# Redesigning a nanobody against a deazaflavin-dependent oxidoreductase

The target was a nitroreductase family deazaflavin-dependent oxidoreductase from Actinomycetota.

Target sequence: MSQYEPSPWEPIADHVERYLSTNGEDGFLWEGAETIVLTTTGAKSGKLRRTPLIRVTDGERYFCVASMGGAPNNPQWFHNMVANPSVTVQDRADVHNLVARVATPEEKAKYWSIATAAWPAYDAYQASTERDIPLVICEKA

Starting nanobody, numbered sequentially along its chain: QLQLVESGGGLVQAGGSMRLSCAASRNIYDLPTGWHRQAPGKQRELVAKIYRTSTTYADSVKGRFTISRDNTKNTVYLQMNSLKVEDTAVYYCAADSILMYKTYWGQGTQVTVSS

This is the structural model for those sequences.
């Protein structure tokens, strides 16, 4: 049985707990943005990891932006999804079991505007780093 | 995007008390917010931090300083009691945005403790 391991960073762990226990009634709006909770499987540990992300969707798919605010390295959840693409996205009360994949450069160019409509700062993050910020597409198998 | 404005600093006698205020331009309940200080020739150090119901203090100020927040005014306070000369520093308000991966800083307010 996969065991959930909370983030060591208290604000993240606390946000996830409140989001999940209230089906997003507490936590959906965070710092003025709509959010979801992404669950991945730890690439080495096999434990479940959960992190809030900005809600980015076209109504059929969810998009997860590995921005880290423009930091030079991808977040751990990105490495987790590459190792095991079976992920869960919780959007308020809706729980989706999805398959994640990294967008191609063409797909990123096509869908990036959906991400910036949800969170305009993504343009600034991309401009601030040499890293090509991954766009992850999460959809039904 | 977030503005932080400190007030309340000034000159105070050792053993005295002073309260600093940090007014935020929007709600900060879900942002770790607190105070750092920088004495002349020293590195900036964390003094106190509040996040929702959790507080953290530097060892050098425990029992003397209290951090609190008024959510209706978007304001964080630092109550400083039993002040010592070594508490002399510029005090900065800081708030961490987790979604923006950014720390917002105020301009700082000078606290001078005279013997």

All structures and outcomes here were predicted by computer, not measured.

## Step 1: Tyr101Gly

Predicted affinity decreased with Tyr101Gly, in the binder's CDR3 loop. The tyrosine had rested against target Met68 and Gly69, whereas glycine, with no side chain, made no lasting contact. Binder Tyr51 also lost a hydrogen bond to the backbone of target Pro11. Extra packing by binder Leu99 apparently could not compensate.

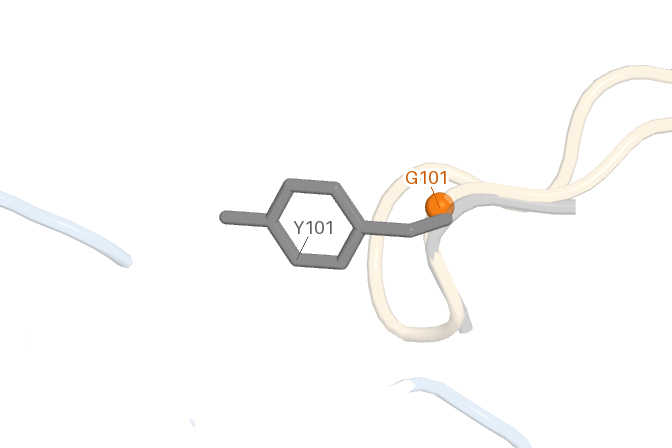
Tyr101Gly with the old binder laid onto the new pose, old residue gray and new orange, with no target residue (otherwise blue) near enough to draw. The close-ups each come from a single predicted structure, whose polar contacts are dashed; the text goes by what most predictions agree on, which may be fewer bonds.

## Step 2: Arg52Val

Arg52Val, in CDR2, was predicted to be harmful. Arginine had formed a salt bridge with target Asp14 while lying against the like-charged target Arg18. Valine only grazed Arg18, so losing the bridge probably cost more than removing the repulsion saved.

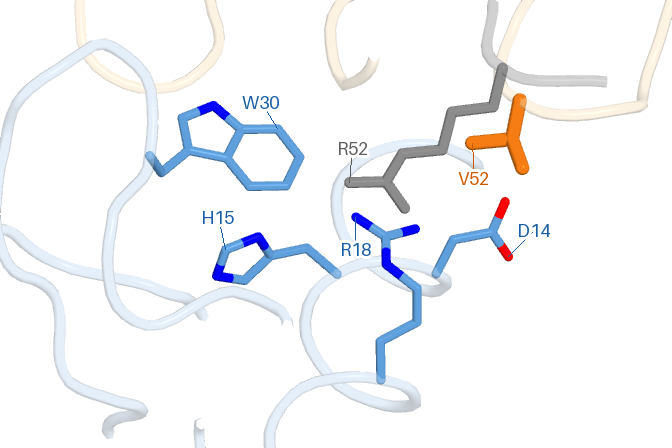
Arg52Val with target Asp14, His15, Arg18 and Trp30.

## Step 3: Leu31Tyr/Tyr51Phe/Ile98Val

Leu31Tyr/Tyr51Phe/Ile98Val increased predicted affinity and became the best design so far. In CDR1, leucine had touched only target Glu31, while tyrosine hydrogen-bonded to it and also reached target Trp30. In CDR2, Phe51 gave up hydrogen bonds to target Pro11 and Asp14 but lay against both, plus Glu10.

In CDR3, the smaller Val98 kept target Trp9, Pro11 and Ile12, losing Trp30 and a backbone hydrogen bond to Glu31. The changes arrived together, so none could be credited alone.

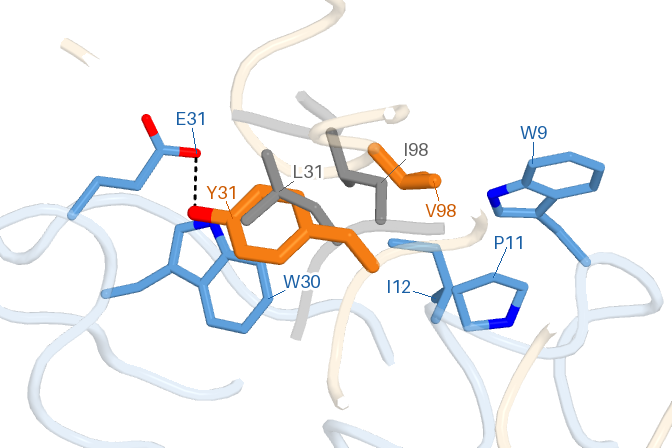
Ile98Val and Leu31Tyr with target Trp9, Pro11, Ile12, Trp30 and Glu31.

## Step 4: Tyr31Ile

With Tyr31Ile, predicted affinity decreased. Isoleucine still touched target Glu31 but lost the hydrogen bond to it and the packing against target Trp30. Although other binder residues gained contacts, the result suggested that this spot suited a ring carrying a hydroxyl. Tyr31 stayed.

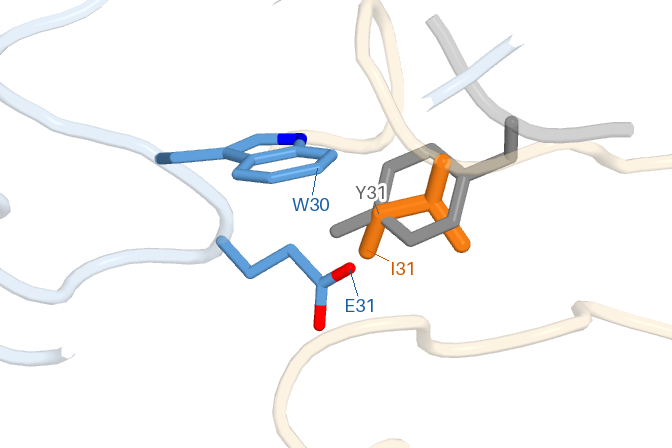
Tyr31Ile beside target Trp30 and Glu31.

## Step 5: Phe51Lys

Phe51Lys was predicted to be helpful and was carried forward. Where phenylalanine had offered only packing, lysine formed salt bridges with target Glu10 and Asp14, plausibly a better match for this acidic stretch of helix.

The binder also shifted. Its Asp96 settled against target Trp9 and Pro11, while the contacts lost included the bridge from binder Arg52 to Asp14, which now had lysine as a partner.

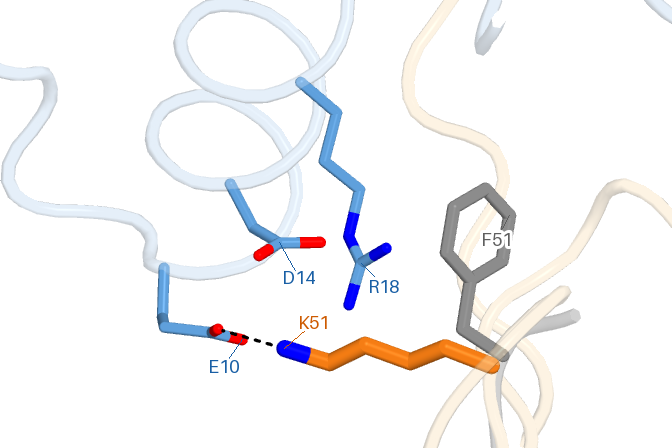
Phe51Lys with target Glu10, Asp14 and Arg18, the old binder laid onto the new pose.

## Step 6: Asp30Ile/Ser97Ile/Met100Phe

Predicted affinity decreased sharply with Asp30Ile/Ser97Ile/Met100Phe. The original residues, in CDR1 and CDR3, had all touched target Trp30. Binder Asp30 had also made hydrogen bonds with target Trp30 and Glu31, and binder Met100 had reached target Gly69 and Tyr125. With these hydrophobic replacements the nanobody could not be placed reliably, so no new contacts could explain the loss.

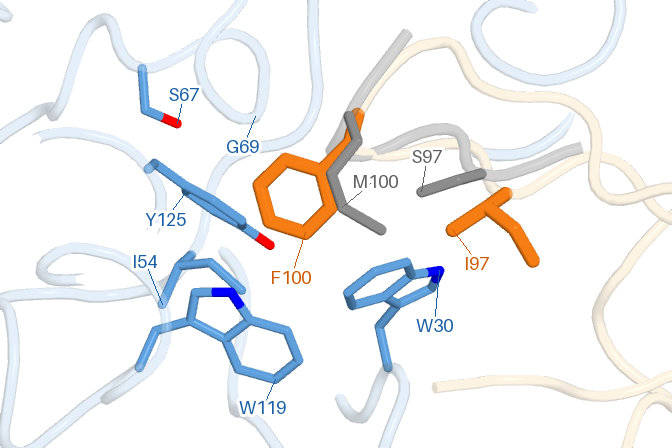
Met100Phe and Ser97Ile with target Trp30, Ile54, Ser67, Gly69, Trp119 and Tyr125.

## Step 7: Thr103Phe

Thr103Phe, in CDR3, was predicted to be very harmful. Threonine had only brushed target Trp9, and phenylalanine found no stable partner. The binder moved, separating its Asp96 from target Trp9 and Pro11 and breaking its Asp30 hydrogen bond to the target Glu31 backbone. The damage may therefore have been indirect, with the bulky ring disturbing how the loops sat.

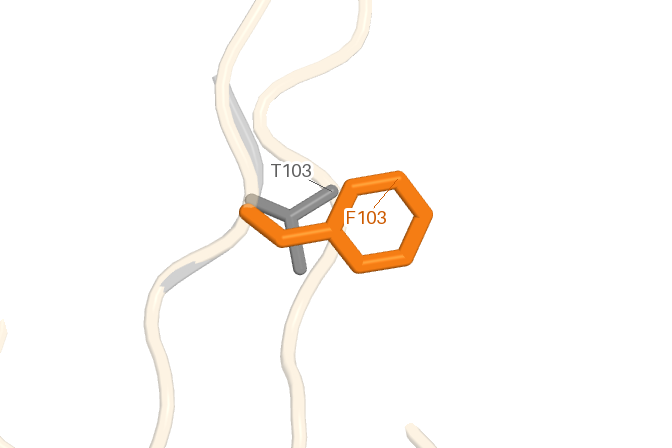
Thr103Phe with the old binder laid onto the new pose and no target residue near enough to draw.

## Step 8: Met100Glu

Met100Glu increased predicted affinity and joined the best design so far. Methionine had lain against target Trp30, Gly69 and Tyr125. Glutamate let go of Trp30, kept the other two and added a hydrogen bond to Tyr125. A carboxylate is a good acceptor for a tyrosine hydroxyl, which may explain the gain.

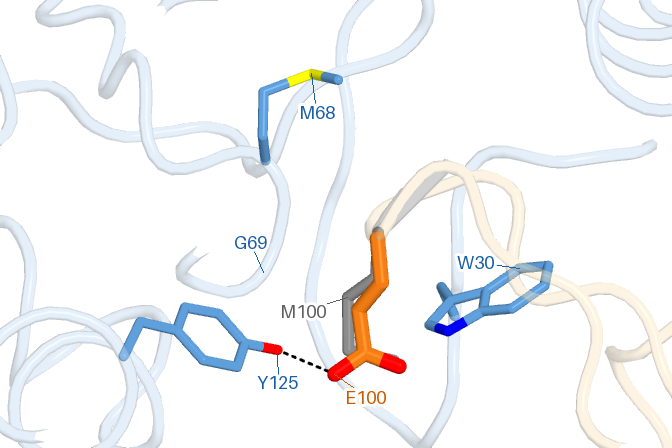
Met100Glu with target Trp30, Met68, Gly69 and Tyr125.

## Step 9: Asp30Leu/Lys51Glu/Leu99Ile

Together, Asp30Leu/Lys51Glu/Leu99Ile decreased predicted affinity. Binder Leu30 touched target Trp30 and Glu31 but lacked aspartate's hydrogen bond to the backbone. Binder Glu51 traded the bridges to target Glu10 and Asp14 for one to Arg18, leaving a negative charge near Asp14.

In CDR3, Ile99 kept leucine's target partners: Trp30, Pro52, Leu53 and Ile54. The first two changes thus seemed the likelier causes, though neither was tested alone.

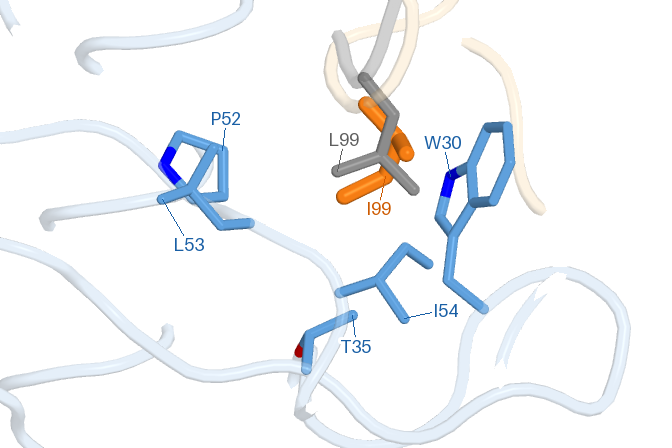
Leu99Ile with target Trp30, Thr35, Pro52, Leu53 and Ile54.

## Step 10: Arg26His

Arg26His, in CDR1, was predicted to be harmless but brought no clear gain, so it was not kept. Arginine's salt bridge to target Glu31 disappeared, and histidine made no lasting contact. Binder Tyr31 lost its hydrogen bond to Glu31, and binder Thr53 and Ser54 lost theirs to target Arg18. New contacts between binder Asp30 and Glu31 may have partly compensated.

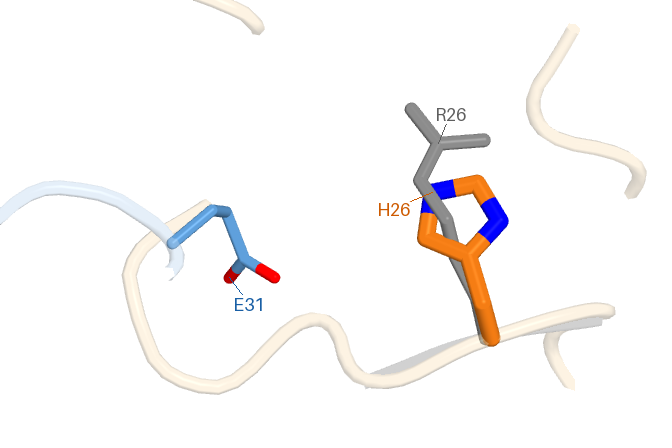
Arg26His beside target Glu31.

## Step 11: Asp30Met/Lys51His/Tyr101Asp

A large decrease in predicted affinity followed Asp30Met/Lys51His/Tyr101Asp. Binder Asp30 had hydrogen-bonded to the target backbone, and Lys51 had paired with target Glu10 and Asp14. Binder Tyr101 had sat against target Ile12 and Met68 and hydrogen-bonded to target Thr51. No trustworthy pose emerged for the variant; altering an anchor in every loop at once may have been too much.

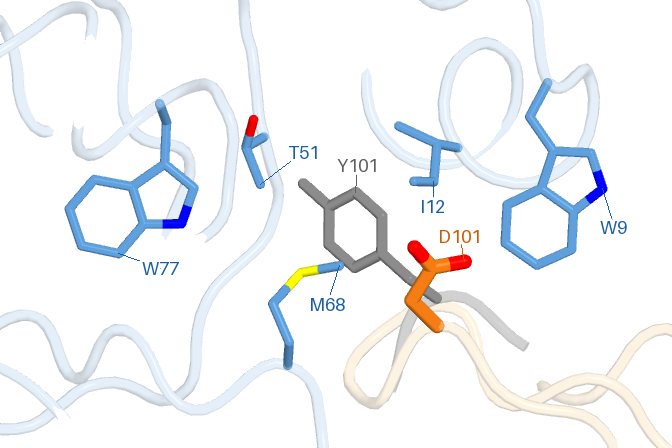
Tyr101Asp with target Trp9, Ile12, Thr51, Met68 and Trp77.

## Step 12: Lys102Arg

Predicted affinity was essentially unchanged by Lys102Arg, in CDR3. Both positive side chains merely skimmed target Trp9, as might be expected at the edge of an interface. Binder Ser54 lost its hydrogen bond to target Arg18 at no evident cost. Lysine was retained.

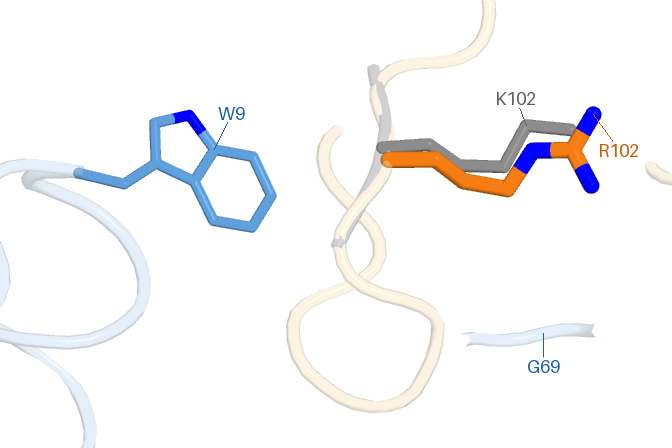
Lys102Arg with target Trp9 and Gly69.

## Step 13: Asp96Phe

Asp96Phe, in CDR3, was predicted to be harmful. The ring kept aspartate's contacts with target Trp9 and Pro11 and added Ile12. Binder Thr53 and Ser54 lost their hydrogen bonds to target Arg18, but that loss had been tolerated in step 10, so the contacts did not clearly explain the result.

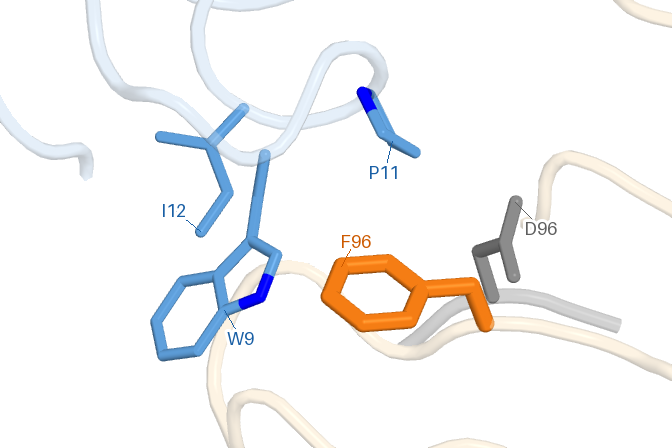
Asp96Phe with target Trp9, Pro11 and Ile12.

## Step 14: Tyr31Leu/Lys51Tyr/Arg52Tyr

Tyr31Leu/Lys51Tyr/Arg52Tyr decreased predicted affinity steeply. Binder Leu31 lost tyrosine's contact with target Trp30 and its hydrogen bond to Glu31. In CDR2, salt bridges from Lys51 to target Glu10 and Asp14, and from Arg52 to target Asp26, gave way to packing against Pro11 and Arg18. The pose shifted, and new CDR3 contacts apparently could not replace the charge pairing.

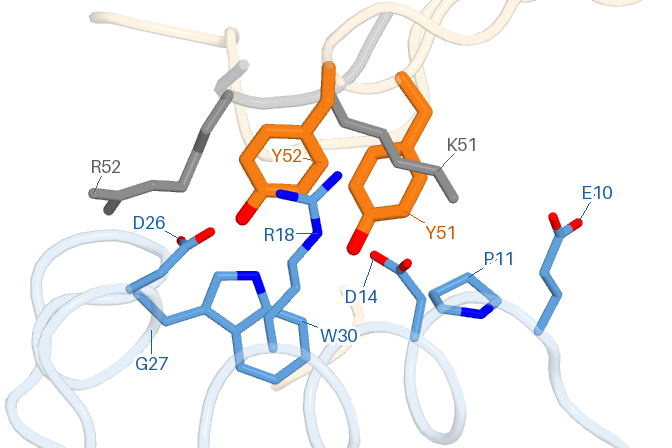
Lys51Tyr and Arg52Tyr with target Glu10, Pro11, Asp14, Arg18, Asp26, Gly27 and Trp30.

## Step 15: Arg26Asn

Arg26Asn left predicted affinity about level and was not adopted. Asparagine replaced the salt bridge to target Glu31 with a hydrogen bond and packing. As with histidine, the result suggested that this position did not need a positive charge.

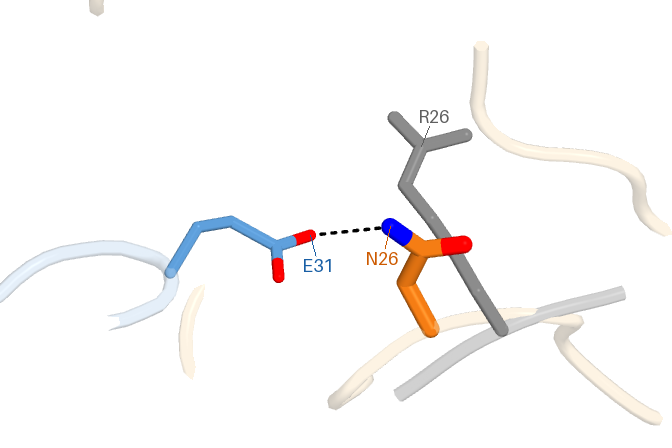
Arg26Asn beside target Glu31.

## Step 16: Asp30Tyr

Asp30Tyr was predicted to be strongly harmful. Tyrosine kept contact with target Trp30 and reached Leu29, but lost the hydrogen bond to the target Glu31 backbone. Binder Thr53 also lost its bond to target Arg18. A short polar side chain probably fitted against this target loop better than a large ring.

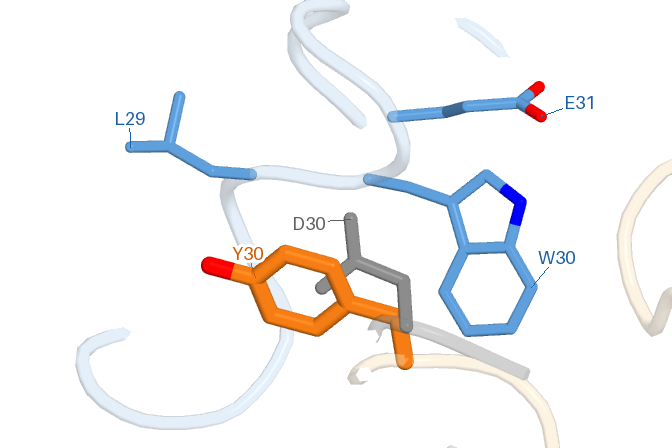
Asp30Tyr with target Leu29, Trp30 and Glu31.

## The best design

The overall best came from step 8 and carried Leu31Tyr/Tyr51Lys/Ile98Val/Met100Glu. Its predicted affinity was far higher than the starting nanobody's, and its interface was modelled with confidence.

Final sequence: QLQLVESGGGLVQAGGSMRLSCAASRNIYDYPTGWHRQAPGKQRELVAKIKRTSTTYADSVKGRFTISRDNTKNTVYLQMNSLKVEDTAVYYCAADSVLEYKTYWGQGTQVTVSS

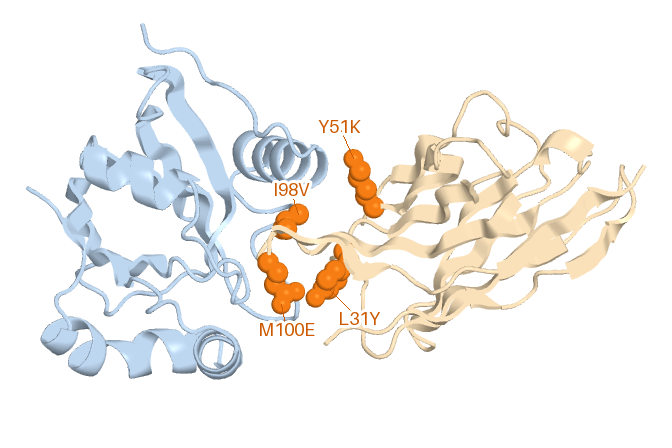
The final complex, target pale blue and binder pale orange, with side chains that differ from the start as orange spheres.

## What this target wants from a binder

In CDR2, the predictions favored positive charge: Lys51 facing target Glu10 and Asp14, alongside Lys49 paired with Glu10 and Arg52 with target Asp26. In CDR1, they favored side chains that both packed and hydrogen-bonded against target Trp30 and Glu31, namely a small polar Asp30 and an aromatic Tyr31.

In CDR3, they favored aliphatic Val98 and Leu99 over the target's hydrophobic surface at Pro11, Ile12, Trp30 and Pro52 to Ile54. Beside them, Glu100 offered a hydrogen-bond acceptor to target Tyr125, and Tyr101 a ring to target Ile12 and Met68. Binder positions 26 and 102 tolerated the replacements tried.

The predictions argued against stripping the side chain from binder position 101, putting valine at 52, or placing aromatic bulk at 30, 96 or 103. Every variant that replaced Asp30 or Lys51 fared worse, though most carried other changes too. Added hydrophobic contact was generally a poor trade for a well-matched charge or hydrogen bond.